Student: The target is a DUF732 domain-containing protein from the Mycobacterium ulcerans group, possibly just one domain of it, and the binder is an antibody Fv.

Target sequence: MPTHDAFLVALGKAGITYPDAARAIAAAKWICQQVNNGTQTVDVVKQVQSSNSGLQEDGAAKFTAIAANAYCPAILSGHGANPPG

Starting design: VH: EVQLQESGPSLVKPSQTLSLTCSVTGDSVTSNSWSWIRKFPGNKLEYMGYISSGGGTNYHPSLKSRISITRDTSKNQYYLQLNSVTTEDTATYYCARSNLNYWGQGTSVTVSS VL: DIVLTQSPATLSVTPGDSVSLSCRASQSVEVDLHWYQQKSHESPRLLIKYILVRQSGIPSRFSGSGSGTDFTLSINSVETEDFGMYFCQQSFELPSTFGGGTKLEIK

The predicted pose of the binder on its target:
Amino acid sequence: MPTHDAFLVALGKAGITYPDAARAIAAAKWICQQVNNGTQTVDVVKQVQSSNSGLQEDGAAKFTAIAANAYCPAILSGHGANPPG
Amino acid sequence: EVQLQESGPSLVKPSQTLSLTCSVTGDSVTSNSWSWIRKFPGNKLEYMGYISSGGGTNYHPSLKSRISITRDTSKNQYYLQLNSVTTEDTATYYCARSNLNYWGQGTSVTVSS
Amino acid sequence: DIVLTQSPATLSVTPGDSVSLSCRASQSVEVDLHWYQQKSHESPRLLIKYILVRQSGIPSRFSGSGSGTDFTLSINSVETEDFGMYFCQQSFELPSTFGGGTKLEIK
């Protein structure tokens, strides 16, 4: 699947609601920027939760993981906390 | 601060019923889902089942015919009952909140004649 | 049931080494893969949820990676308190299942 479609399908499977696809995608890219800049995942999750009153901590954690899987493969590779040169 | 503590017998004879209690403090048994997990000799973990906040249960299919998970809201406790035990039920039994971020200390149960 | 296969079964290292522990699922578990530590005579301790989300109080030397069926727990510069058993767990479909564990031991 295209990246955006796979991401939105994964959110739907997880029962995670969002106002619209563009905002969900923007939040996912923001998550990637935070982690790439060295922000700890626990703090990224807290920020996602605080910005989204409908998400509990577990839902925010799952959203963060789905976003990373779709948009930040370097973070998920374990080898590429920094992008390859 | 959420704390869980298992209690019950450490030795049970084959064909009898294993009954364990989990005492919960710092949270309510009706506000979350609560699980039983066991660890066999050889470090194999098995998720046995849970009781939901609404009182519904879900059990591992291999145990469904002989497992029961119940609760007592006045004591803030939940229970494991495992019928017709065999030596293969020898394990350390853990209670845990279902998101598995809080676990009891575990209780060792040996099934032996 | 989804089978999680952890390798290696035992990993012998010196404090200060960096290590990777593998967990492979028999089918995709999407992001529903979690990691636990269990030291001798202790209960399992949740380290990481959903592949990469480190739990509060877990040192930054622990990280998780992977996707779908292939997952890794990494420990950067192992400390003496890190020795013990490590388990992966999937919560993608019932029954939830655990891997067989990796023992991290001092060389």

How does this design sit on the target?

Tutor: It makes its contacts through the light chain, on a mostly helical surface. The structures and outcomes here are all computed predictions, not measurements, and numbering runs sequentially along each chain.

In CDR-L1, light Glu30 and Asp32 form salt bridges with target Lys13 and Lys62, while light Val31 rests against target Lys62, Ala65, Ile66 and Asn69. In CDR-L2, light Tyr50 hydrogen-bonds to target Asp58, and light residues 51 to 54 cover a patch that includes target Thr41, Ala61, Ala65 and Leu76. From the framework, light Lys49 pairs with target Asp58, and light Ser65 and Gly66 meet target Leu76.

Student: What happens in the first trial, light Y50R?

Tutor: Predicted affinity falls sharply. Besides its hydrogen bond, the tyrosine lies against target Asp58, Ala61 and Lys62, whereas the arginine variant cannot be placed reliably. Arginine could in principle pair with the aspartate, but it lacks the ring and brings positive charge close to target Lys62.

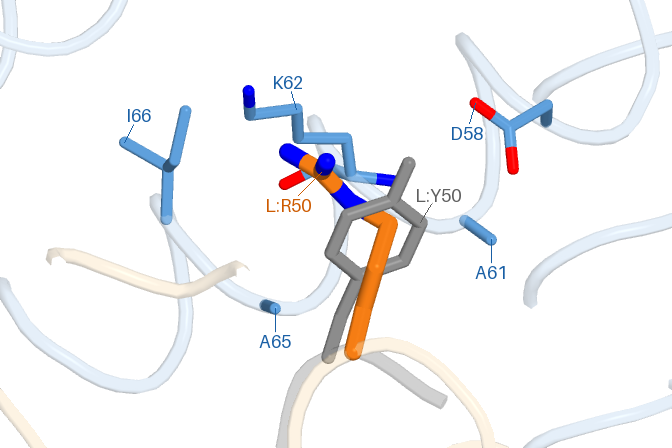
Light Y50R laid onto the earlier design's pose near target Asp58, Ala61 and Lys62, with the old side chain gray, the new one orange and target residues blue. Throughout, dashed lines are the polar contacts of just the one model drawn; the discussion ignores those that don't recur across predictions.

Student: What about light R54S?

Tutor: It comes out ahead in the prediction and becomes the best design so far. Serine gives up the arginine's hydrogen bond to target Gln40 but keeps the backbone hydrogen bond to target Thr41. Elsewhere, light Lys49 gains a salt bridge with target Glu57. The long, flexible arginine may cost more to hold in place than its bond repays.

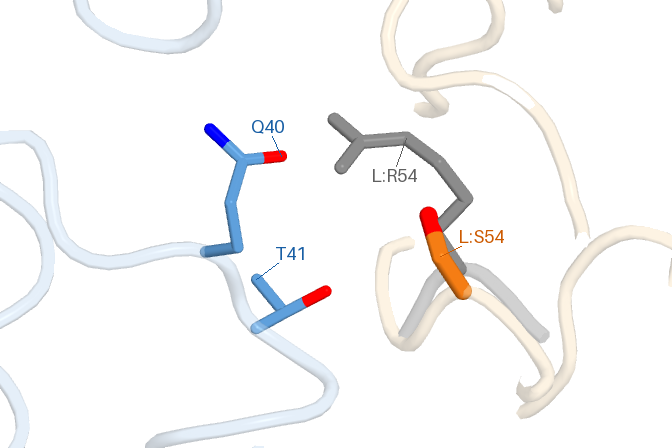
Light R54S beside target Gln40 and Thr41.

Student: With Ser54 kept, how does light E30Q fare?

Tutor: Predicted affinity decreases. The glutamate forms a salt bridge with target Lys13, which glutamine only grazes, and the bridge from light Lys49 to target Glu57 also goes. Since the two side chains are nearly the same shape, the charge is probably what matters.

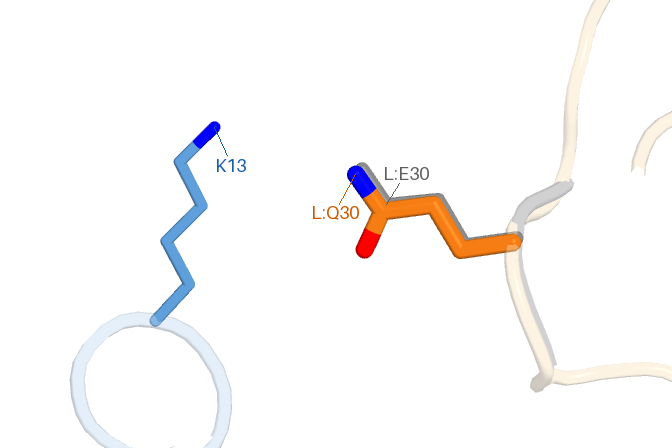
Light E30Q beside target Lys13.

Student: And light Y50F together with light L52Y?

Tutor: The pair is predicted to be very damaging. Originally, light Tyr50 bonds to target Asp58 and light Leu52 sits against target Thr41, Ala65 and Leu76. The variant docks differently, with Phe50 on target Ala26, Lys29, Trp30 and Gln33, and Tyr52 on target Ala22, Arg23 and Ala26. Removing one hydroxyl and adding another appears to spoil the original fit, but this trial cannot divide the blame.

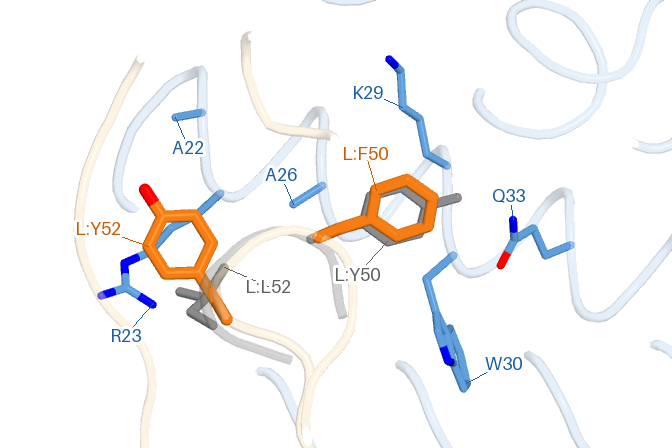
Light Y50F and L52Y, with the old binder laid onto the new pose, near target Ala22, Arg23, Ala26, Lys29, Trp30 and Gln33.

Student: What do light L52F and light F92E do together?

Tutor: The modelled interface improves, making this the best design so far. Phe52 loses the leucine's backbone hydrogen bond to target Thr41, but still touches Thr41, Ala65 and Leu76 and extends to target Thr64, Ala68 and Ile75. That largely nonpolar hollow should suit a broad ring. In CDR-L3, Phe92 has no stable contact, while Glu92 forms a salt bridge with target Lys13.

Light Tyr50 also reaches target Ala65, though a few contacts go, including the bridge to target Glu57. Either mutation, or both, could account for the gain.

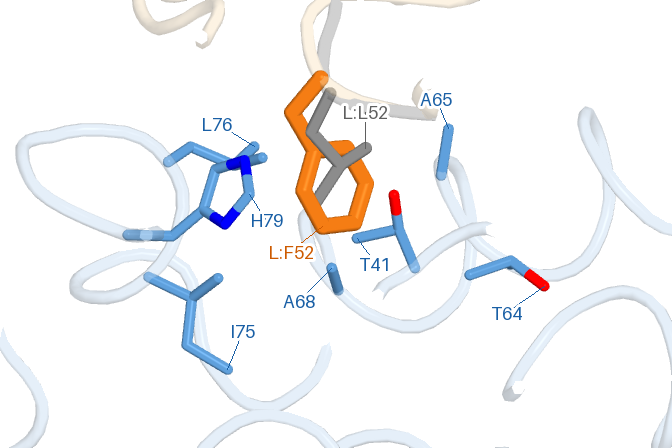
Light L52F among target Thr41, Thr64, Ala65, Ala68, Ile75 and Leu76.

Student: Carrying both forward, what does heavy S53D do?

Tutor: It is predicted to be tolerated, with no real change, and is not kept. Neither serine nor aspartate at this CDR-H2 position makes lasting contact with the target. Light Val53 slips off target Ala61, with no evident cost.

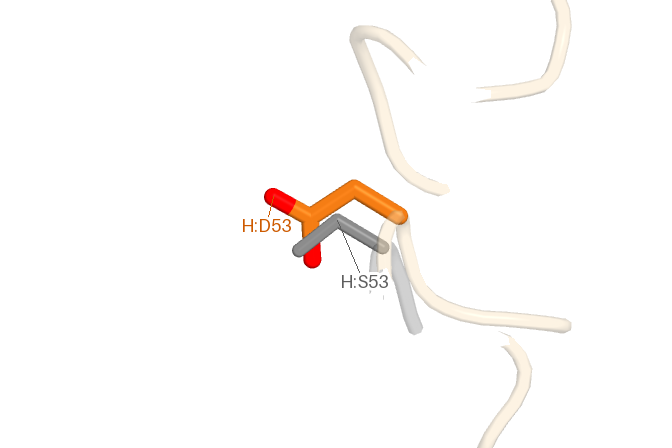
Heavy S53D, with no target residue near enough to draw.

Student: And light L94D?

Tutor: Predicted affinity rises, so Asp94 joins Ser54, Phe52 and Glu92 in the light chain of the best design so far. Neither the leucine nor the aspartate at this CDR-L3 position touches the target consistently, so the contacts do not explain the gain.

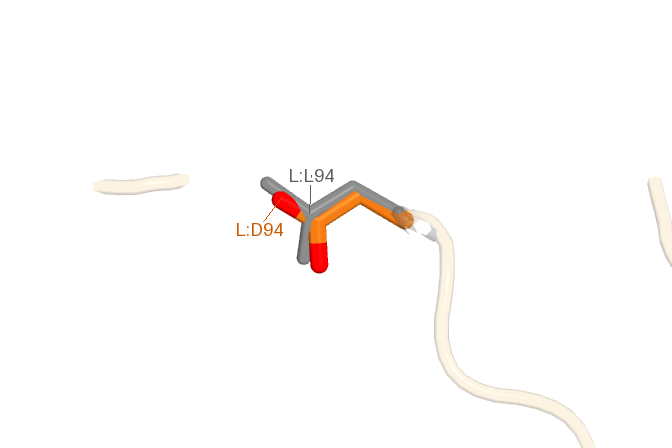
Light L94D, with no target residue near enough to draw.

Student: How does light F52P with light V53L turn out?

Tutor: It comes out far behind in the prediction. In the best design so far, light Phe52 fills its hollow, now reaching target Val35 too, and light Val53 touches target Ala61. The variant has no dependable binding position. Proline would remove the aromatic surface and constrain the loop's backbone, although this trial alone cannot separate that from the leucine's effect.

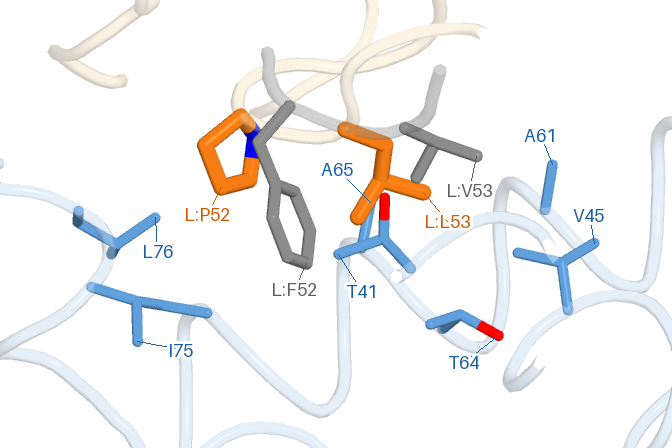
Light F52P and V53L near target Thr41, Val45, Ala61, Thr64, Ala65, Ile75 and Leu76.

Student: What about light Y50F by itself?

Tutor: Predicted affinity falls, though less steeply than with the earlier pair containing it. The ring still lies against target Asp58, Ala61 and Lys62, but the hydrogen bond to Asp58 and the contact with target Ala65 disappear. Light Val31 also loses target Asn69. The hydroxyl seems to contribute a bond and help seat the ring.

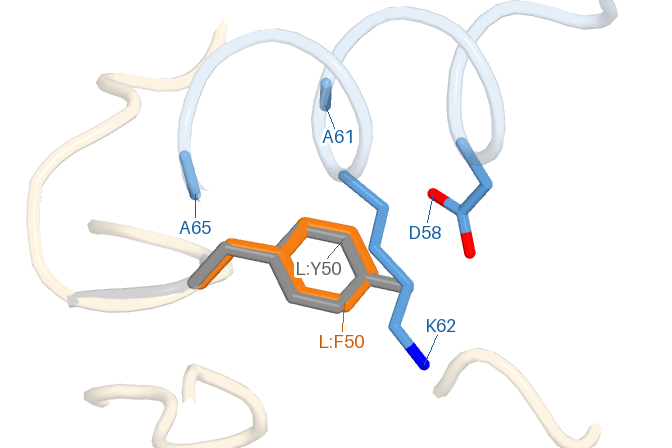
Light Y50F beside target Asp58, Ala61, Lys62 and Ala65.

Student: What comes of light V31E with light F52Q?

Tutor: The modelled interface deteriorates badly. Light Val31 normally fits against target Lys62, Ala65, Ile66 and Asn69, and light Phe52 occupies the neighbouring hollow, but with both replaced, no trustworthy arrangement emerges. Each mutation puts a polar group on a largely nonpolar surface, where shedding water is probably costly. Their separate effects are unknown.

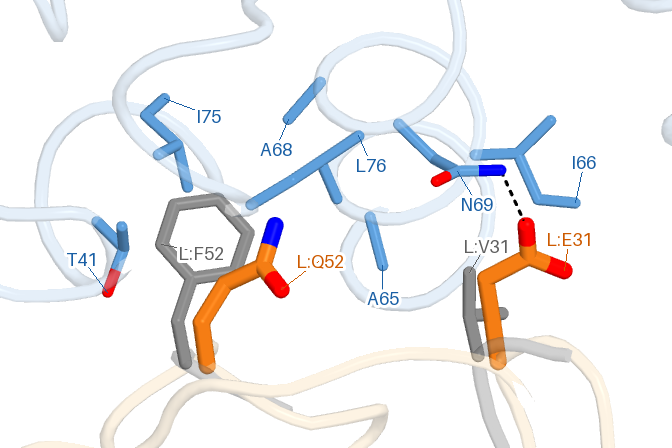
Light V31E and F52Q near target Thr41, Ala65, Ile66, Ala68, Asn69, Ile75 and Leu76.

Student: And light Y50E?

Tutor: Predicted affinity decreases steeply, and the binder's position becomes uncertain. Glutamate loses the ring's packing on target Ala61, Lys62 and Ala65, and would bring a negative charge to target Asp58 in place of a hydrogen-bond donor. Since arginine also fares poorly, the missing ring may matter more than the sign of the charge.

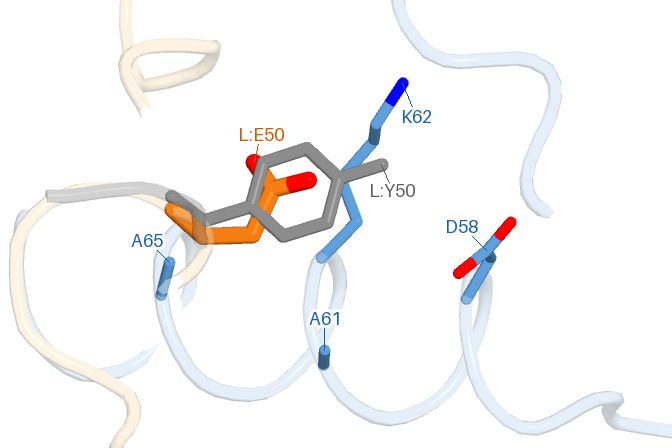
Light Y50E beside target Asp58, Ala61, Lys62 and Ala65.

Student: What if light F52L restores the starting residue?

Tutor: That comes out behind in the prediction. Leucine recovers the backbone hydrogen bond to target Thr41 and keeps Ala65 and Leu76, but no longer reaches target Val35, Thr64, Ala68 or Ile75. Light Ser65 regains target Leu76, while light Tyr50 loses target Ala65. This isolates a benefit from Phe52, and suggests that filling the hollow outweighs the backbone bond.

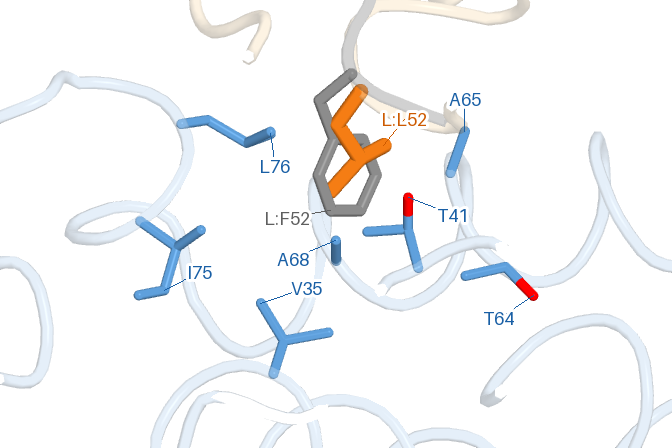
Light F52L among target Val35, Thr41, Thr64, Ala65, Ala68, Ile75 and Leu76.

Student: How does light V31A do?

Tutor: It is predicted to be highly damaging. Valine spans target Lys62, Ala65, Ile66 and Asn69, whereas alanine only brushes Ala65, and light Phe52 loses target Val35 as well. Alanine is still nonpolar, so the position appears to need enough bulk to reach the helix.

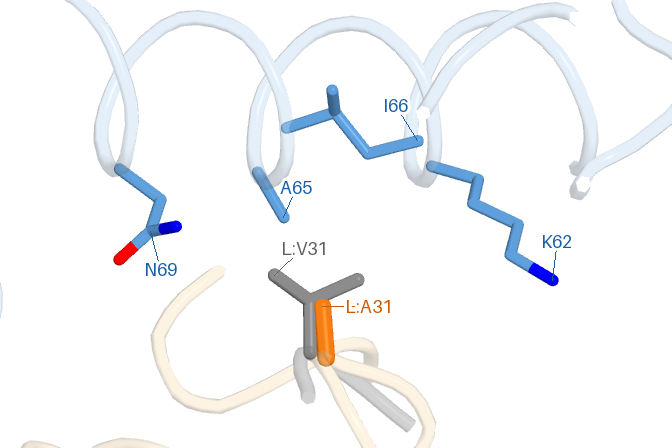
Light V31A beside target Lys62, Ala65, Ile66 and Asn69.

Student: What is the result of light Y50I?

Tutor: Predicted affinity drops a long way, with no convincing placement of the binder. Isoleucine cannot bond to target Asp58 through its side chain, and its short, branched shape is probably a poor substitute for a flat ring against target Ala61 and Lys62.

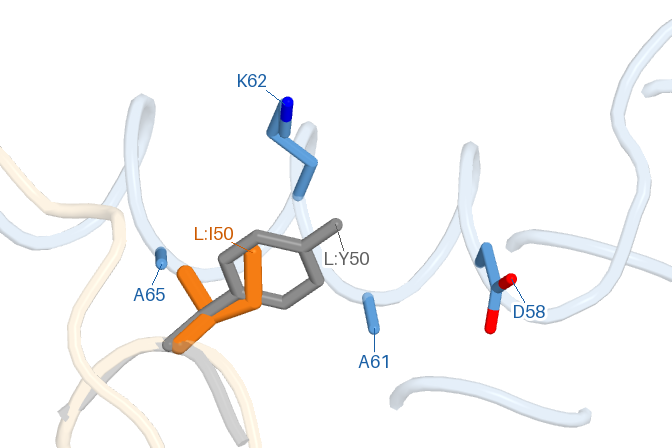
Light Y50I beside target Asp58, Ala61, Lys62 and Ala65.

Student: And light F52Y?

Tutor: The modelled interface deteriorates. Tyrosine hydrogen-bonds to target Asn69 and, through its backbone, to target Thr41, but the binder shifts. The ring keeps target Ala65, Ala68 and Ile75 while leaving Val35, Thr64 and Leu76. Light Ile51 and Gly66 also lose their hold on target Leu76. Accommodating the hydroxyl seems to cost more than the new bonds return.

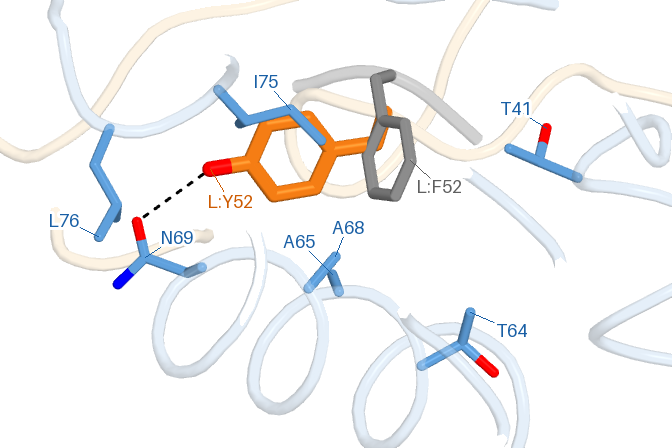
Light F52Y among target Thr41, Thr64, Ala65, Ala68, Asn69, Ile75 and Leu76.

Student: What does light Y50N give?

Tutor: A large fall in predicted affinity, and no reliable docking. Asparagine can donate a hydrogen bond, but it is probably too short to reproduce the tyrosine's bond to target Asp58, and offers little surface for target Ala61, Lys62 and Ala65.

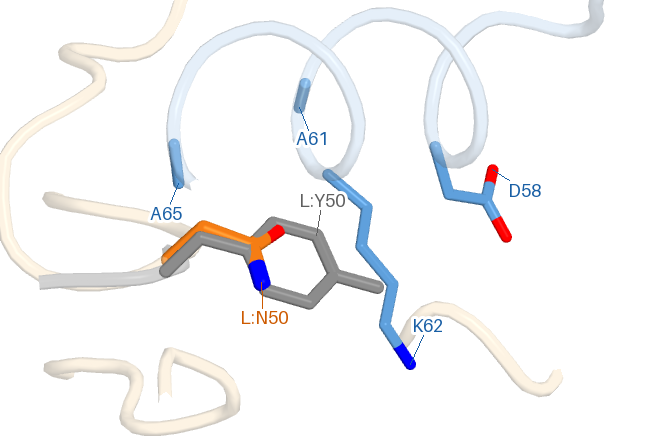
Light Y50N beside target Asp58, Ala61, Lys62 and Ala65.

Student: How about light Y50L?

Tutor: Leucine comes out far behind in the prediction too, leaving the binding position unresolved. Like phenylalanine, it forfeits the bond to target Asp58, yet only phenylalanine holds the site. Lying along target Ala61 and Lys62 therefore seems to take an aromatic ring, beyond mere hydrophobicity.

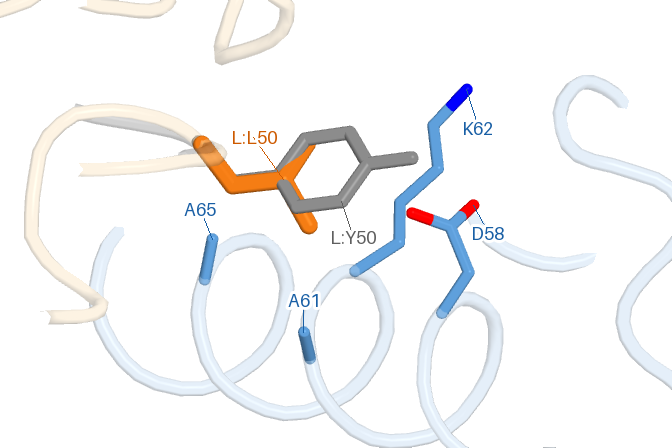
Light Y50L laid onto the earlier design's pose near target Asp58, Ala61, Lys62 and Ala65.

Student: And light V53L alone?

Tutor: Predicted affinity is essentially unchanged, so valine stays. Leucine keeps target Ala61 and adds target Thr41 and Thr64, and light Ser65 picks up target Ser77. However, light Phe52 loses target Val35 and Thr64, and light Val31 loses target Lys62, so gains and losses may cancel. This points to proline as the main problem in the earlier pairing with F52P.

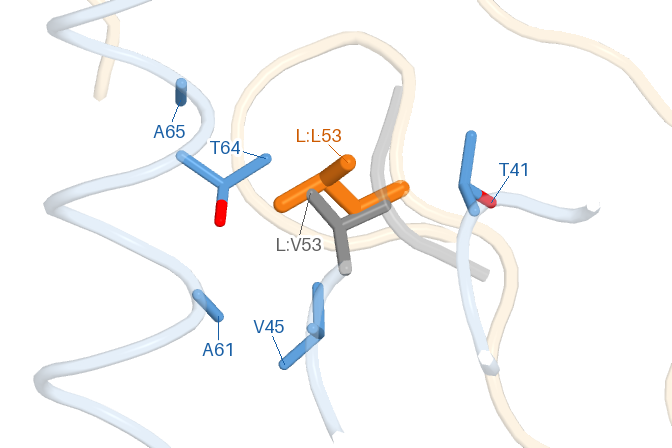
Light V53L beside target Thr41, Val45, Ala61, Thr64 and Ala65.

Student: Which design is best overall?

Tutor: The one with light L52F, R54S, F92E and L94D. It comes out far ahead of the start in the prediction, with a confidently modelled interface.

Final design: VH: EVQLQESGPSLVKPSQTLSLTCSVTGDSVTSNSWSWIRKFPGNKLEYMGYISSGGGTNYHPSLKSRISITRDTSKNQYYLQLNSVTTEDTATYYCARSNLNYWGQGTSVTVSS VL: DIVLTQSPATLSVTPGDSVSLSCRASQSVEVDLHWYQQKSHESPRLLIKYIFVSQSGIPSRFSGSGSGTDFTLSINSVETEDFGMYFCQQSEEDPSTFGGGTKLEIK

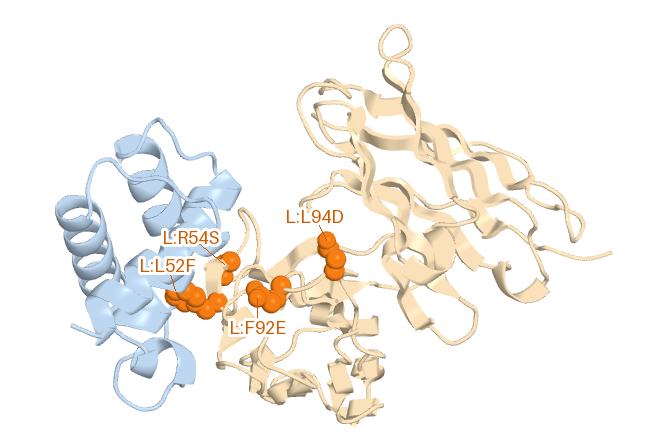
The whole final complex, with the target pale blue, the binder pale orange and side chains that differ from the start as orange spheres.

Student: So what does this target want from a binder?

Tutor: The predictions favor a core of three light-chain side chains: Tyr50, with its ring on target Ala61, Lys62 and Ala65 and its hydroxyl at Asp58; Phe52, filling the hollow around target Ala65, Ala68, Ile75 and Leu76; and Val31, giving nonpolar bulk against target Ala65 and Ile66.

Around that core, they favor a negative charge at light 30 for target Lys13, and serine over arginine at light 54. The salt bridges from light Asp32 to target Lys62 and light Lys49 to target Asp58 persist, but are untested. Light 53 accepts valine or leucine. Light Asp94 helps for unclear reasons, and light Glu92 is never tested alone, nor does its salt bridge appear in the final model.

The predictions argue against losing the ring or hydroxyl at light 50, shrinking light 31, neutralizing light 30, or putting a smaller or more polar side chain at light 52.